Designing a minibinder for a Dyadobacter response regulator

How does a small helical protein grip a surface where oily side chains lie among charges of both signs? Covering the hydrophobic groups is usually rewarding, but stripping water from their polar neighbors has a cost. That is the problem posed by our target, a NarL/FixJ-family DNA-binding response regulator from Dyadobacter.

The target sequence: MTRVLLLIKNDFFRLGITASILENVSDASIAETDSWENLQAALKKSYFDILVLDIKLSNLSNLNSFDSIRRIQPNIKILILGEENEKVWAIPYLKKGVDGICLKTVTKFEFQSALSTIIKGKKYIFDRIADFLLEGLMDQNLMTLLSTRESEILQFLLKGSRTAEIAKELKLAPSTISTMKFKIYRKMQVKNVVDLVNKVESY

The starting binder, 82 residues long: DDETPEEAGRRERHDLARRVGILLDQYQKDPGRLTLDRARKLLIIVRSLLQAHADAGDPADAPDVVMARAGEAWLEEWIAAQ

In silico complex, binder last:
């Protein structure tokens, strides 16, 4: 019997999640809670195999609450459901040991796939979140290819410094700065400073 | 912001390695979700990470380097099997 604990505030969403679990795991036992306090009380009272959380990922109080979960039941599998605009927060929750991350907008079949995956002891990162992370890694990787001097110039460019200002600060000729700017653009796969700033700020 | 360029580089290498490791772990444990596009991108990143570590003089037995080399080998085999 798979014992599932939910923290989901929205009634219709919770009903949909409950039905999806029971359709896929016919012997599931589902308990519901409405707060972190009730969640902790339930964990202290009973053993659960899986915890499904619908939480705001950008709320640091939610992130910090995970330490108490692991103290009470160290081996519980944790699946979190987040908003599309919170994908940047996936890494902090993975570091806290969550086993799966989905968006709230996943289809029933995608949710059931995530659930089956974490029941088997595997990690699950929903494909759009994984693609977002991978695209950010590709862009971040380009920055690691910059020389030390190029990295310094990049930081000035991100602050809006002009070529003459950078040349003065680094005690280099303005033509040297211009040459290195074009090398940075080529390595970062952008055409100009506006594109560079936009690309780096998307990280 | 008192961070030196060398400190920034080391932090960025470690952060990249951490994120790479998470994705590698997912696909190694569930290869059916890996696509050729994802594998090729991840391989590019892994190879660049290994080169960045080598350029910095990081030891071959550092955890991030060991993880990246294992990931490289696994991705190469997975891609070759497609």
């Amino acid at each position: 019997m798979t014992r599932v604990l939910l923290l989901i505030k929205n009634d219709f969403f919770r009903l949909g999640i409950t039905a999806s679990i029971l359709e896929n795991v016919s012997d599931a036992s589902i308990a519901e809670t409405d707060s972190w306090e009730n969640l902790q009380a339930a964990l202290k009272k009973s053993y659960f195999d899986i915890l499904v959380l619908d939480i705001k990922l950008s709320n640091l109080s939610n992130l910090n609450s995970f330490d108490s979960i692991r103290r009470i039941q160290p081996n519980i599998k944790i699946l979190i459901l987040g908003e599309e605009n919170e994908k940047v927060w996936a890494i902090p929750y993975l570091k806290k040991g969550v086993d799966g991350i989905c968006l709230k907008t996943v289809t029933k079949f995608e949710f059931q796939s995530a659930l089956s995956t974490i029941i088997k002891g595997k990690k699950y990162i929903f494909d759009r979140i994984a693609d977002f992370l991978l695209e950010g890694l590709m862009d971040q990787n380009l920055m690691t290819l910059l020389s030390t001097r190029e990295s310094e110039i990049l930081q000035f460019l991100l602050k809006g410094s002009r070529t003459a200002e950078i040349a003065k600060e680094l005690k280099l000729a303005p033509s040297t700065i211009s040459t290195m700017k074009f090398k940075i653009y080529r390595k970062m796969q952008v055409k100009n400073v506006v594109d560079l700033v936009n690309k780096v700020e998307s990280y | 912001d008192d961070e030196t360029p060398e400190e920034a580089g080391r932090r960025e290498r470690h952060d990249l390695a951490r994120r790479v490791g998470i994705l590698l772990d997912q696909y190694q444990k569930d290869p059916g979700r890996l696509t050729l596009d994802r594998a090729r991108k991840l391989l590019i990143i892994v190879r660049s990470l290994l080169q960045a570590h080598a350029d910095a003089g990081d030891p071959a037995d550092a955890p991030d380097v060991v993880m990246a080399r294992a990931g490289e080998a696994w991705l190469e085999e997975w891609i070759a099997a497609q």

All structures here, and all effects on binding, are computed rather than measured. The binder meets the target with its first two helices and the loop between them. Each mutant is built on the running best, initially the starting binder, and compared with it. Swaps are always in the binder.

1. We begin with aspartate 15 to glutamate and lysine 41 to glycine, a pair predicted to be very harmful. Asp15 has no consistent partner, while Lys41, in helix 2, rests against the target's Met138. The mutant cannot be placed reliably on the target. Glycine removes that side chain and may loosen the helix, but we cannot separate the two swaps.

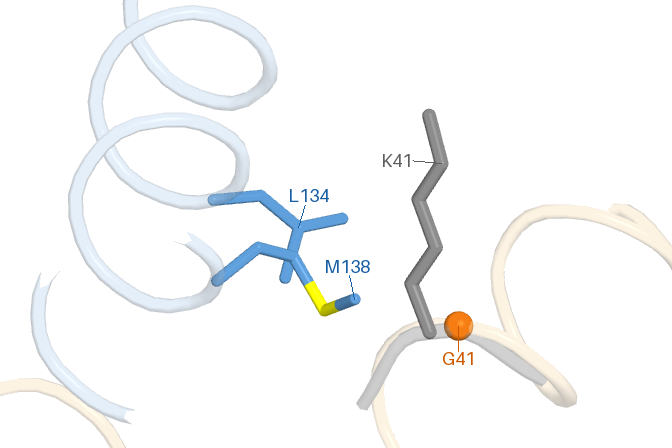
Lysine 41 to glycine near target Leu134 and Met138, with the old side chain gray, the new one orange and target residues blue. Only one of the repeated predictions is pictured each time, with dashes for its possible hydrogen bonds; the text follows the consensus of the predictions, so the two can differ.

2. Changing isoleucine 45 to aspartate makes predicted binding weaker. Ile45, also in helix 2, lies against the target's Leu137 and Met138, and with aspartate no dependable binding arrangement emerges. A short, charged side chain is probably a poor companion for those hydrophobic groups.

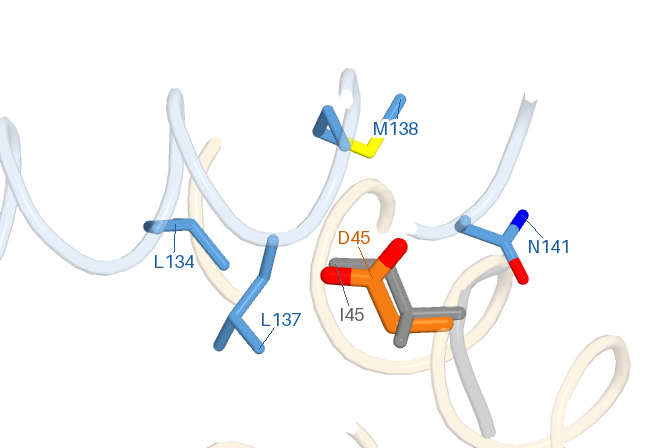
Isoleucine 45 to aspartate, with target Leu134, Leu137, Met138 and Asn141.

3. Isoleucine 45 to arginine is predicted to be harmless, with no gain, so isoleucine stays. Arginine still touches the target's Leu137 and Met138 and hydrogen-bonds to its Leu134 backbone. The binder shifts, and its Lys41 leaves target Met138. Unlike aspartate, arginine has a long hydrocarbon stem, which may stand in for isoleucine.

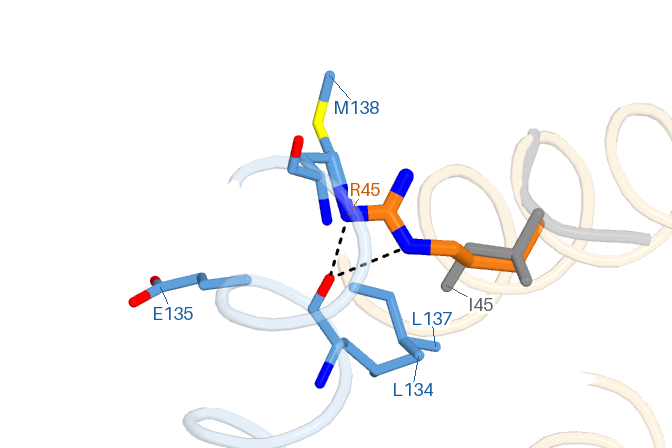
Isoleucine 45 to arginine, with target Leu134, Glu135, Leu137 and Met138.

4. With glutamate 12 to tyrosine and arginine 33 to methionine, the predicted effect is strongly negative. Glu12 makes no lasting contact. Arg33, in the loop, leans on the target's Tyr124, hydrogen-bonds to its Ile125 backbone and forms a salt bridge with its Asp127. Methionine cannot supply those polar interactions, which may explain why no convincing complex appears, though the tyrosine could contribute.

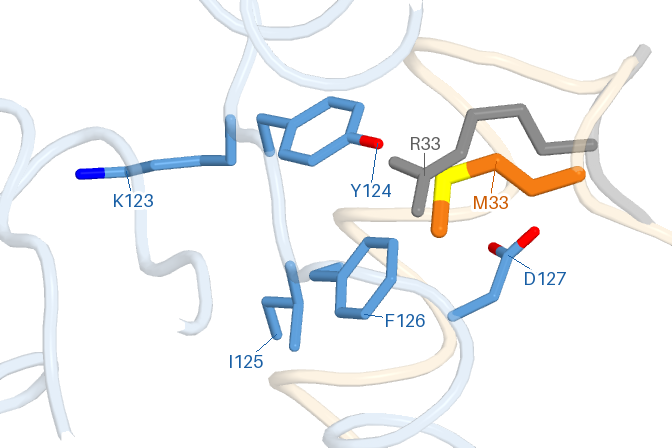
Arginine 33 to methionine beside target residues Lys123 through Asp127.

5. Proline 5 to glutamate, together with arginine 33 to lysine, is computed to be neutral and is not kept. Position 5 has no steady partner either way. Lys33 preserves the salt bridge to target Asp127 but loses arginine's other contacts. As the binder shifts, its Arg38 releases that aspartate, while its Arg19 and Leu23 reach target Leu133, perhaps compensating.

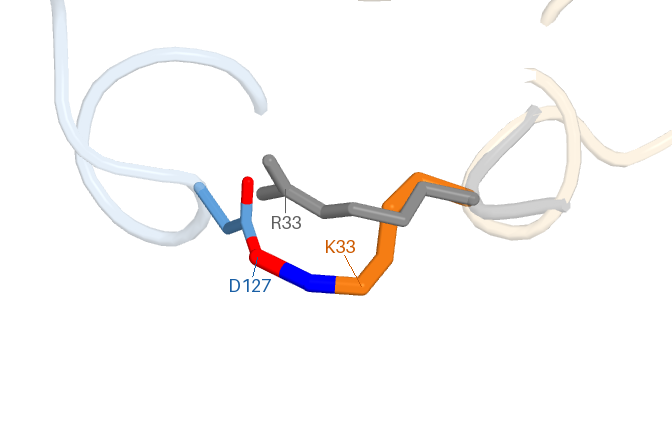
Arginine 33 to lysine, with target Asp127.

6. Arginine 33 to phenylalanine, alone, greatly underperforms in silico. The mutant's position on the target is uncertain. An aromatic ring can neither pair with the charge of target Asp127 nor donate arginine's hydrogen bond, suggesting that bulk is not enough here.

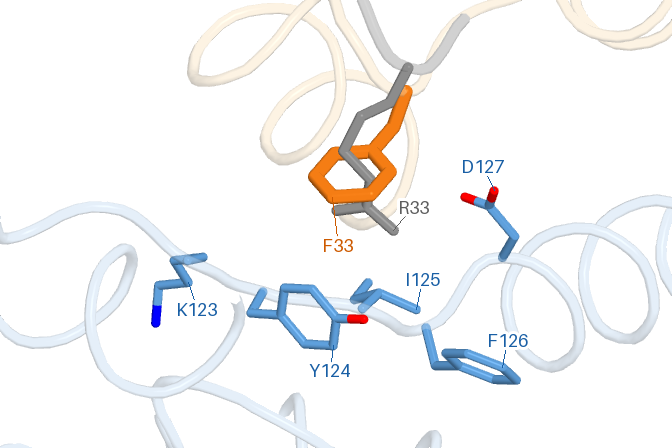
Arginine 33 to phenylalanine beside target residues Lys123 through Asp127.

7. Lysine 29 to phenylalanine is predicted to be very helpful, and the mutant becomes the running best. Lys29, in helix 1, touches the target's Lys122. The ring keeps that contact and adds the target's Thr117 and Lys120. It plausibly lies along the lysines' hydrocarbon stems without bringing another positive charge among them.

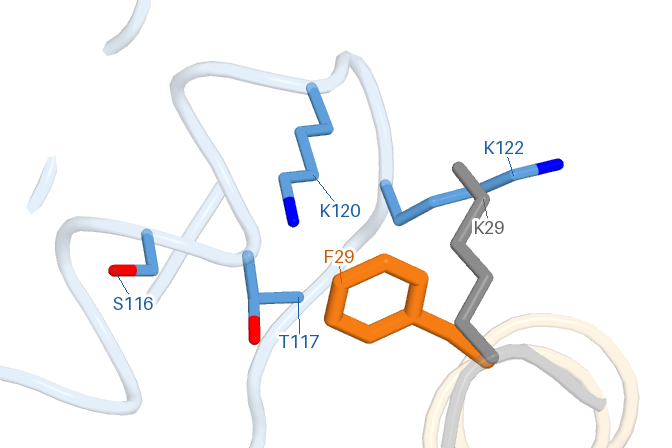
Lysine 29 to phenylalanine, with target Ser116, Thr117, Lys120 and Lys122.

8. Changing isoleucine 22 to leucine makes predicted binding stronger, and this swap is carried forward too. The helix 1 side chain trades contact with the target's Ile125 for its Lys123. The two isomers differ only in branching, so the likely explanation is shape, perhaps aided by leucine's greater preference for helices.

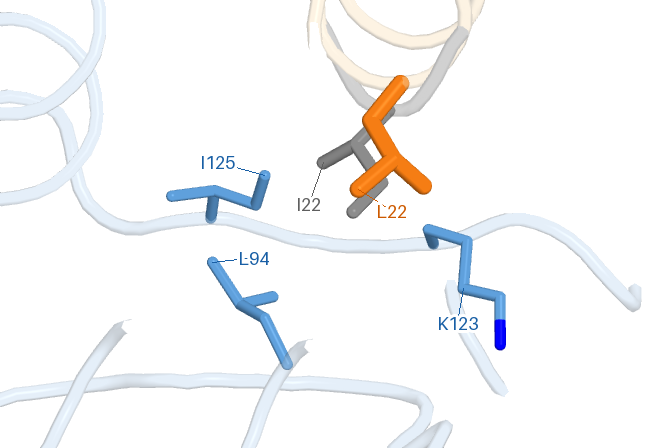
Isoleucine 22 to leucine, with target Leu94, Lys123 and Ile125.

9. Proline 5 to glutamate and arginine 33 to lysine return on this background, where they are computed to be highly unfavorable. Glu5 still has no regular partner. Lys33 pairs with the target's Asp127 and hydrogen-bonds to its Tyr124, but lacks the bond to its Ile125 backbone. The contacts do not clearly explain why the same pair is tolerated in the starting binder.

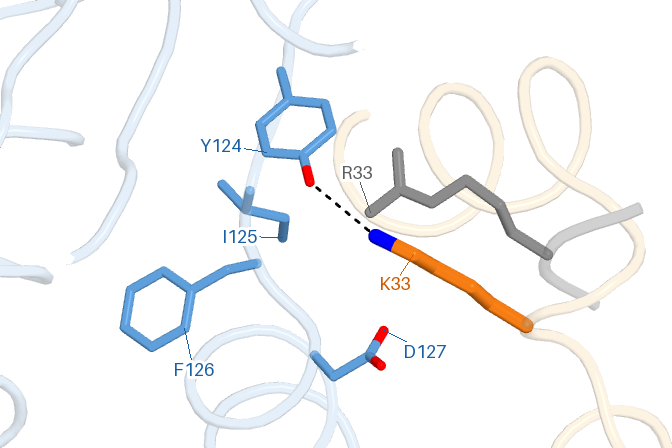
Arginine 33 to lysine, with target Tyr124, Ile125, Phe126 and Asp127.

10. Glycine 9 to alanine plus alanine 70 to aspartate leaves predicted binding about the same. These positions, in helices 1 and 3, make no sustained contact with the target before or after, which fits the outcome. Neither swap is retained.

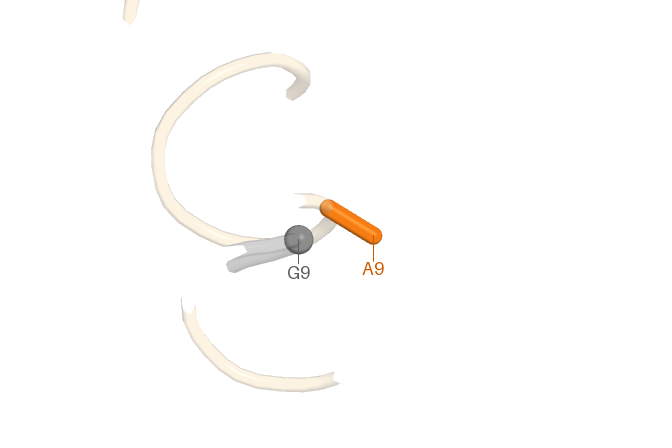
Glycine 9 to alanine, with no target residue near enough to draw.

11. For arginine 33 to lysine by itself, the predicted effect is sharply negative. The salt bridge to target Asp127 survives, but the contacts with target Tyr124 and Ile125 go. The binder's Phe29 also loses target Lys122, and its Leu16 loses target Leu137. Lysine alone thus suffices for a large loss on this background, possibly because arginine's broad, hydrogen-bonding tip helps align helix 1.

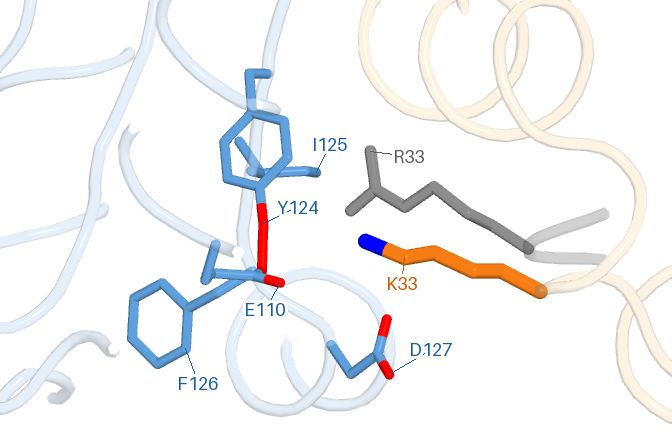
Arginine 33 to lysine, with target Glu110 and Tyr124 through Asp127.

12. A mutant combining alanine 8 to glutamate with isoleucine 44 to serine outperforms the running best in silico and replaces it. Where Ala8 has no steady partner, Glu8 forms a salt bridge with target Arg186. Further along helix 1, Glu12 and Asp15 gain bridges to the target's Lys187 and Lys95, respectively. In helix 2, Ser44 touches target Met138 as isoleucine does, though Ser48 loses its hydrogen bond to target Asn141. Charge pairing may explain the gain, but neither swap is tested alone.

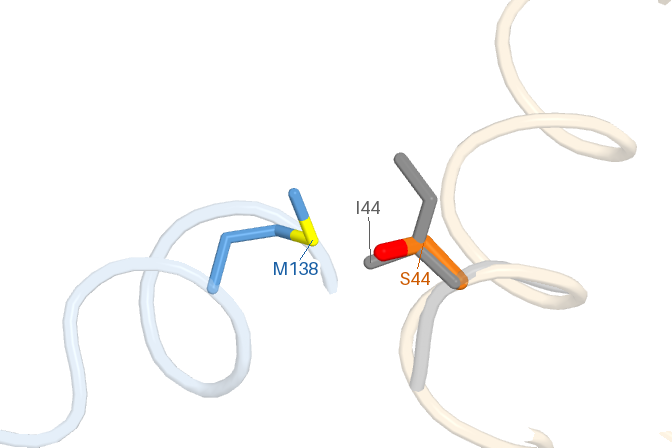
Isoleucine 44 to serine, with target Met138.

13. Arginine 19 to isoleucine with glutamine 26 to methionine is predicted to be harmless, leaving the running best unchanged. Both sit in helix 1. Arg19 hydrogen-bonds to the target backbone at Thr144 and Leu146 but lies near the target's positive Lys95. Ile19 only grazes the target's Leu133, Leu137 and Thr144. Met26 touches the target's Tyr124 and Ile125 but forfeits glutamine's hydrogen bond to the latter's backbone. Reduced repulsion and lost bonds may cancel.

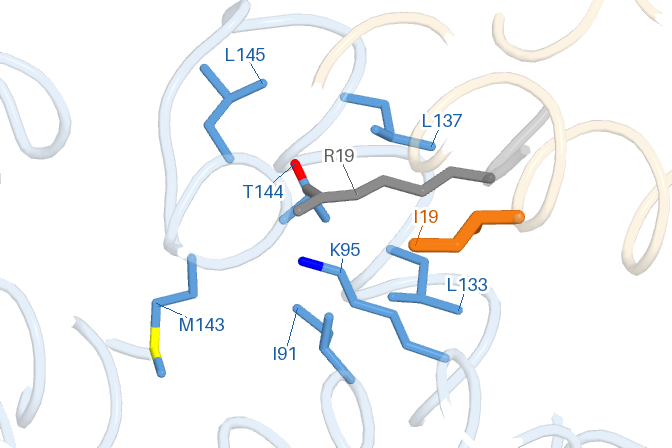
Arginine 19 to isoleucine among target residues including Lys95, Leu133, Leu137 and Thr144.

14. Leucine 42 to tyrosine is computed to be strongly unfavorable. Tyrosine keeps leucine's contact with the target's Leu134 and adds a hydrogen bond to its Asp131. Elsewhere in helix 2, however, Arg38 loses target Leu134 and Ser44 loses target Met138. The larger ring may wedge its neighbors away from the surface.

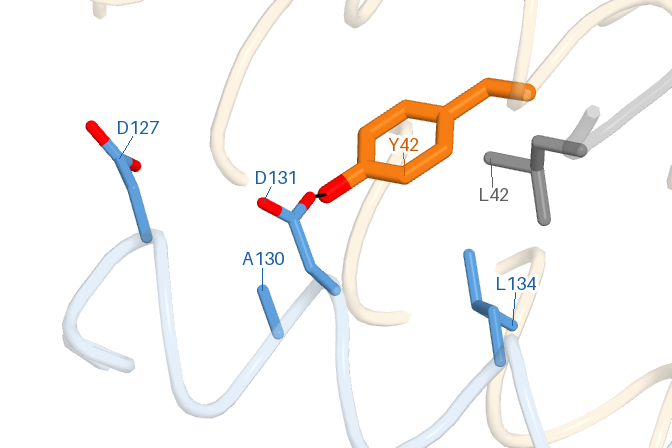
Leucine 42 to tyrosine, with target Asp127, Ala130, Asp131 and Leu134.

15. With phenylalanine 29 to leucine and arginine 38 to serine, predicted binding is much weaker. No trustworthy placement emerges. The binder gives up both the ring against the target's Thr117 and Lys122 and the arginine that bridges to the target's Asp127 and Asp131. Either loss, or both, could be responsible.

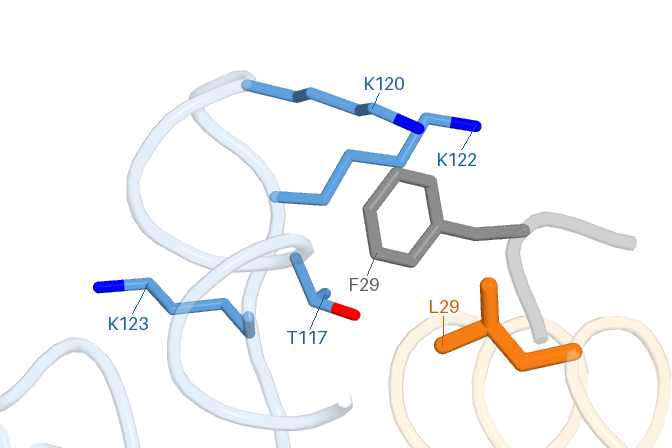
Phenylalanine 29 to leucine, with target Thr117, Lys120, Lys122 and Lys123.

16. For aspartate 1 to serine with arginine 19 to isoleucine, the predicted effect is positive, and both swaps are kept. Position 1 merely brushes target Met180 before and after. Ile19 exchanges arginine's contacts for one with target Leu94, removing a positive charge near target Lys95. The binder's Glu12 gains target Leu145, while its Leu23 loses target Leu134. Unlike mutant 13, this one retains Gln26, which may let a benefit of isoleucine show, though Ser1 could also matter.

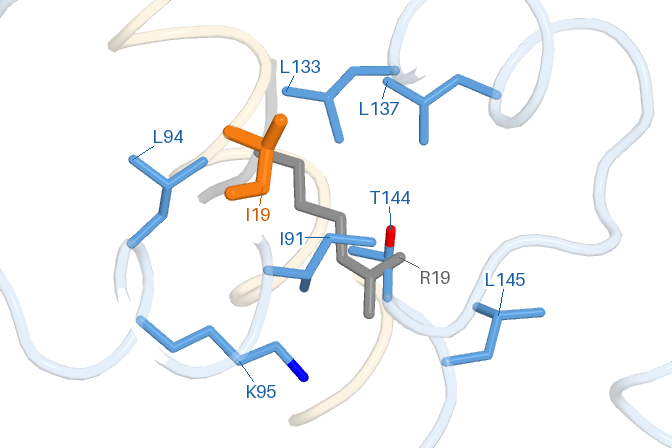
Arginine 19 to isoleucine among target residues including Ile91, Leu94, Lys95 and Leu145.

Mutant 16 is the best overall, with far stronger predicted binding than the start. It carries Ser1, Glu8, Ile19, Leu22, Phe29 and Ser44.

Its sequence: SDETPEEEGRRERHDLARIVGLLLDQYQFDPGRLTLDRARKLLSIVRSLLQAHADAGDPADAPDVVMARAGEAWLEEWIAAQ

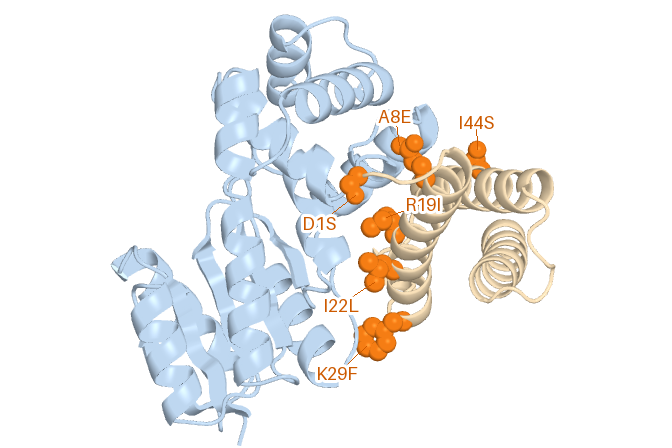
The final complex, with the target pale blue, the binder pale orange and side chains that differ from the start as orange spheres.

So what does this target want? Along binder helix 1, the predictions favor phenylalanine at 29, against the target's Thr117, Lys120 and Lys122, and leucine at 22. With less certainty, since the swaps come in pairs, they favor isoleucine at 19 and acidic residues at 8, 12 and 15, facing basic target side chains.

In the binder's loop they favor arginine at 33, which pairs with target Asp127 and, like the binder's Gln26, hydrogen-bonds to the target's Ile125 backbone. In helix 2, the favored arrangement has Arg38 facing the target's Asp127 and Asp131, with Leu42 and Ile45 covering the target's patch of Leu134, Leu137 and Met138.

The predictions argue against aspartate at 45, tyrosine at 42 and nonpolar residues at 33, where even lysine is tolerated only in the starting background. Glycine at 41 and serine at 38 are suspect as well, although neither is tested alone.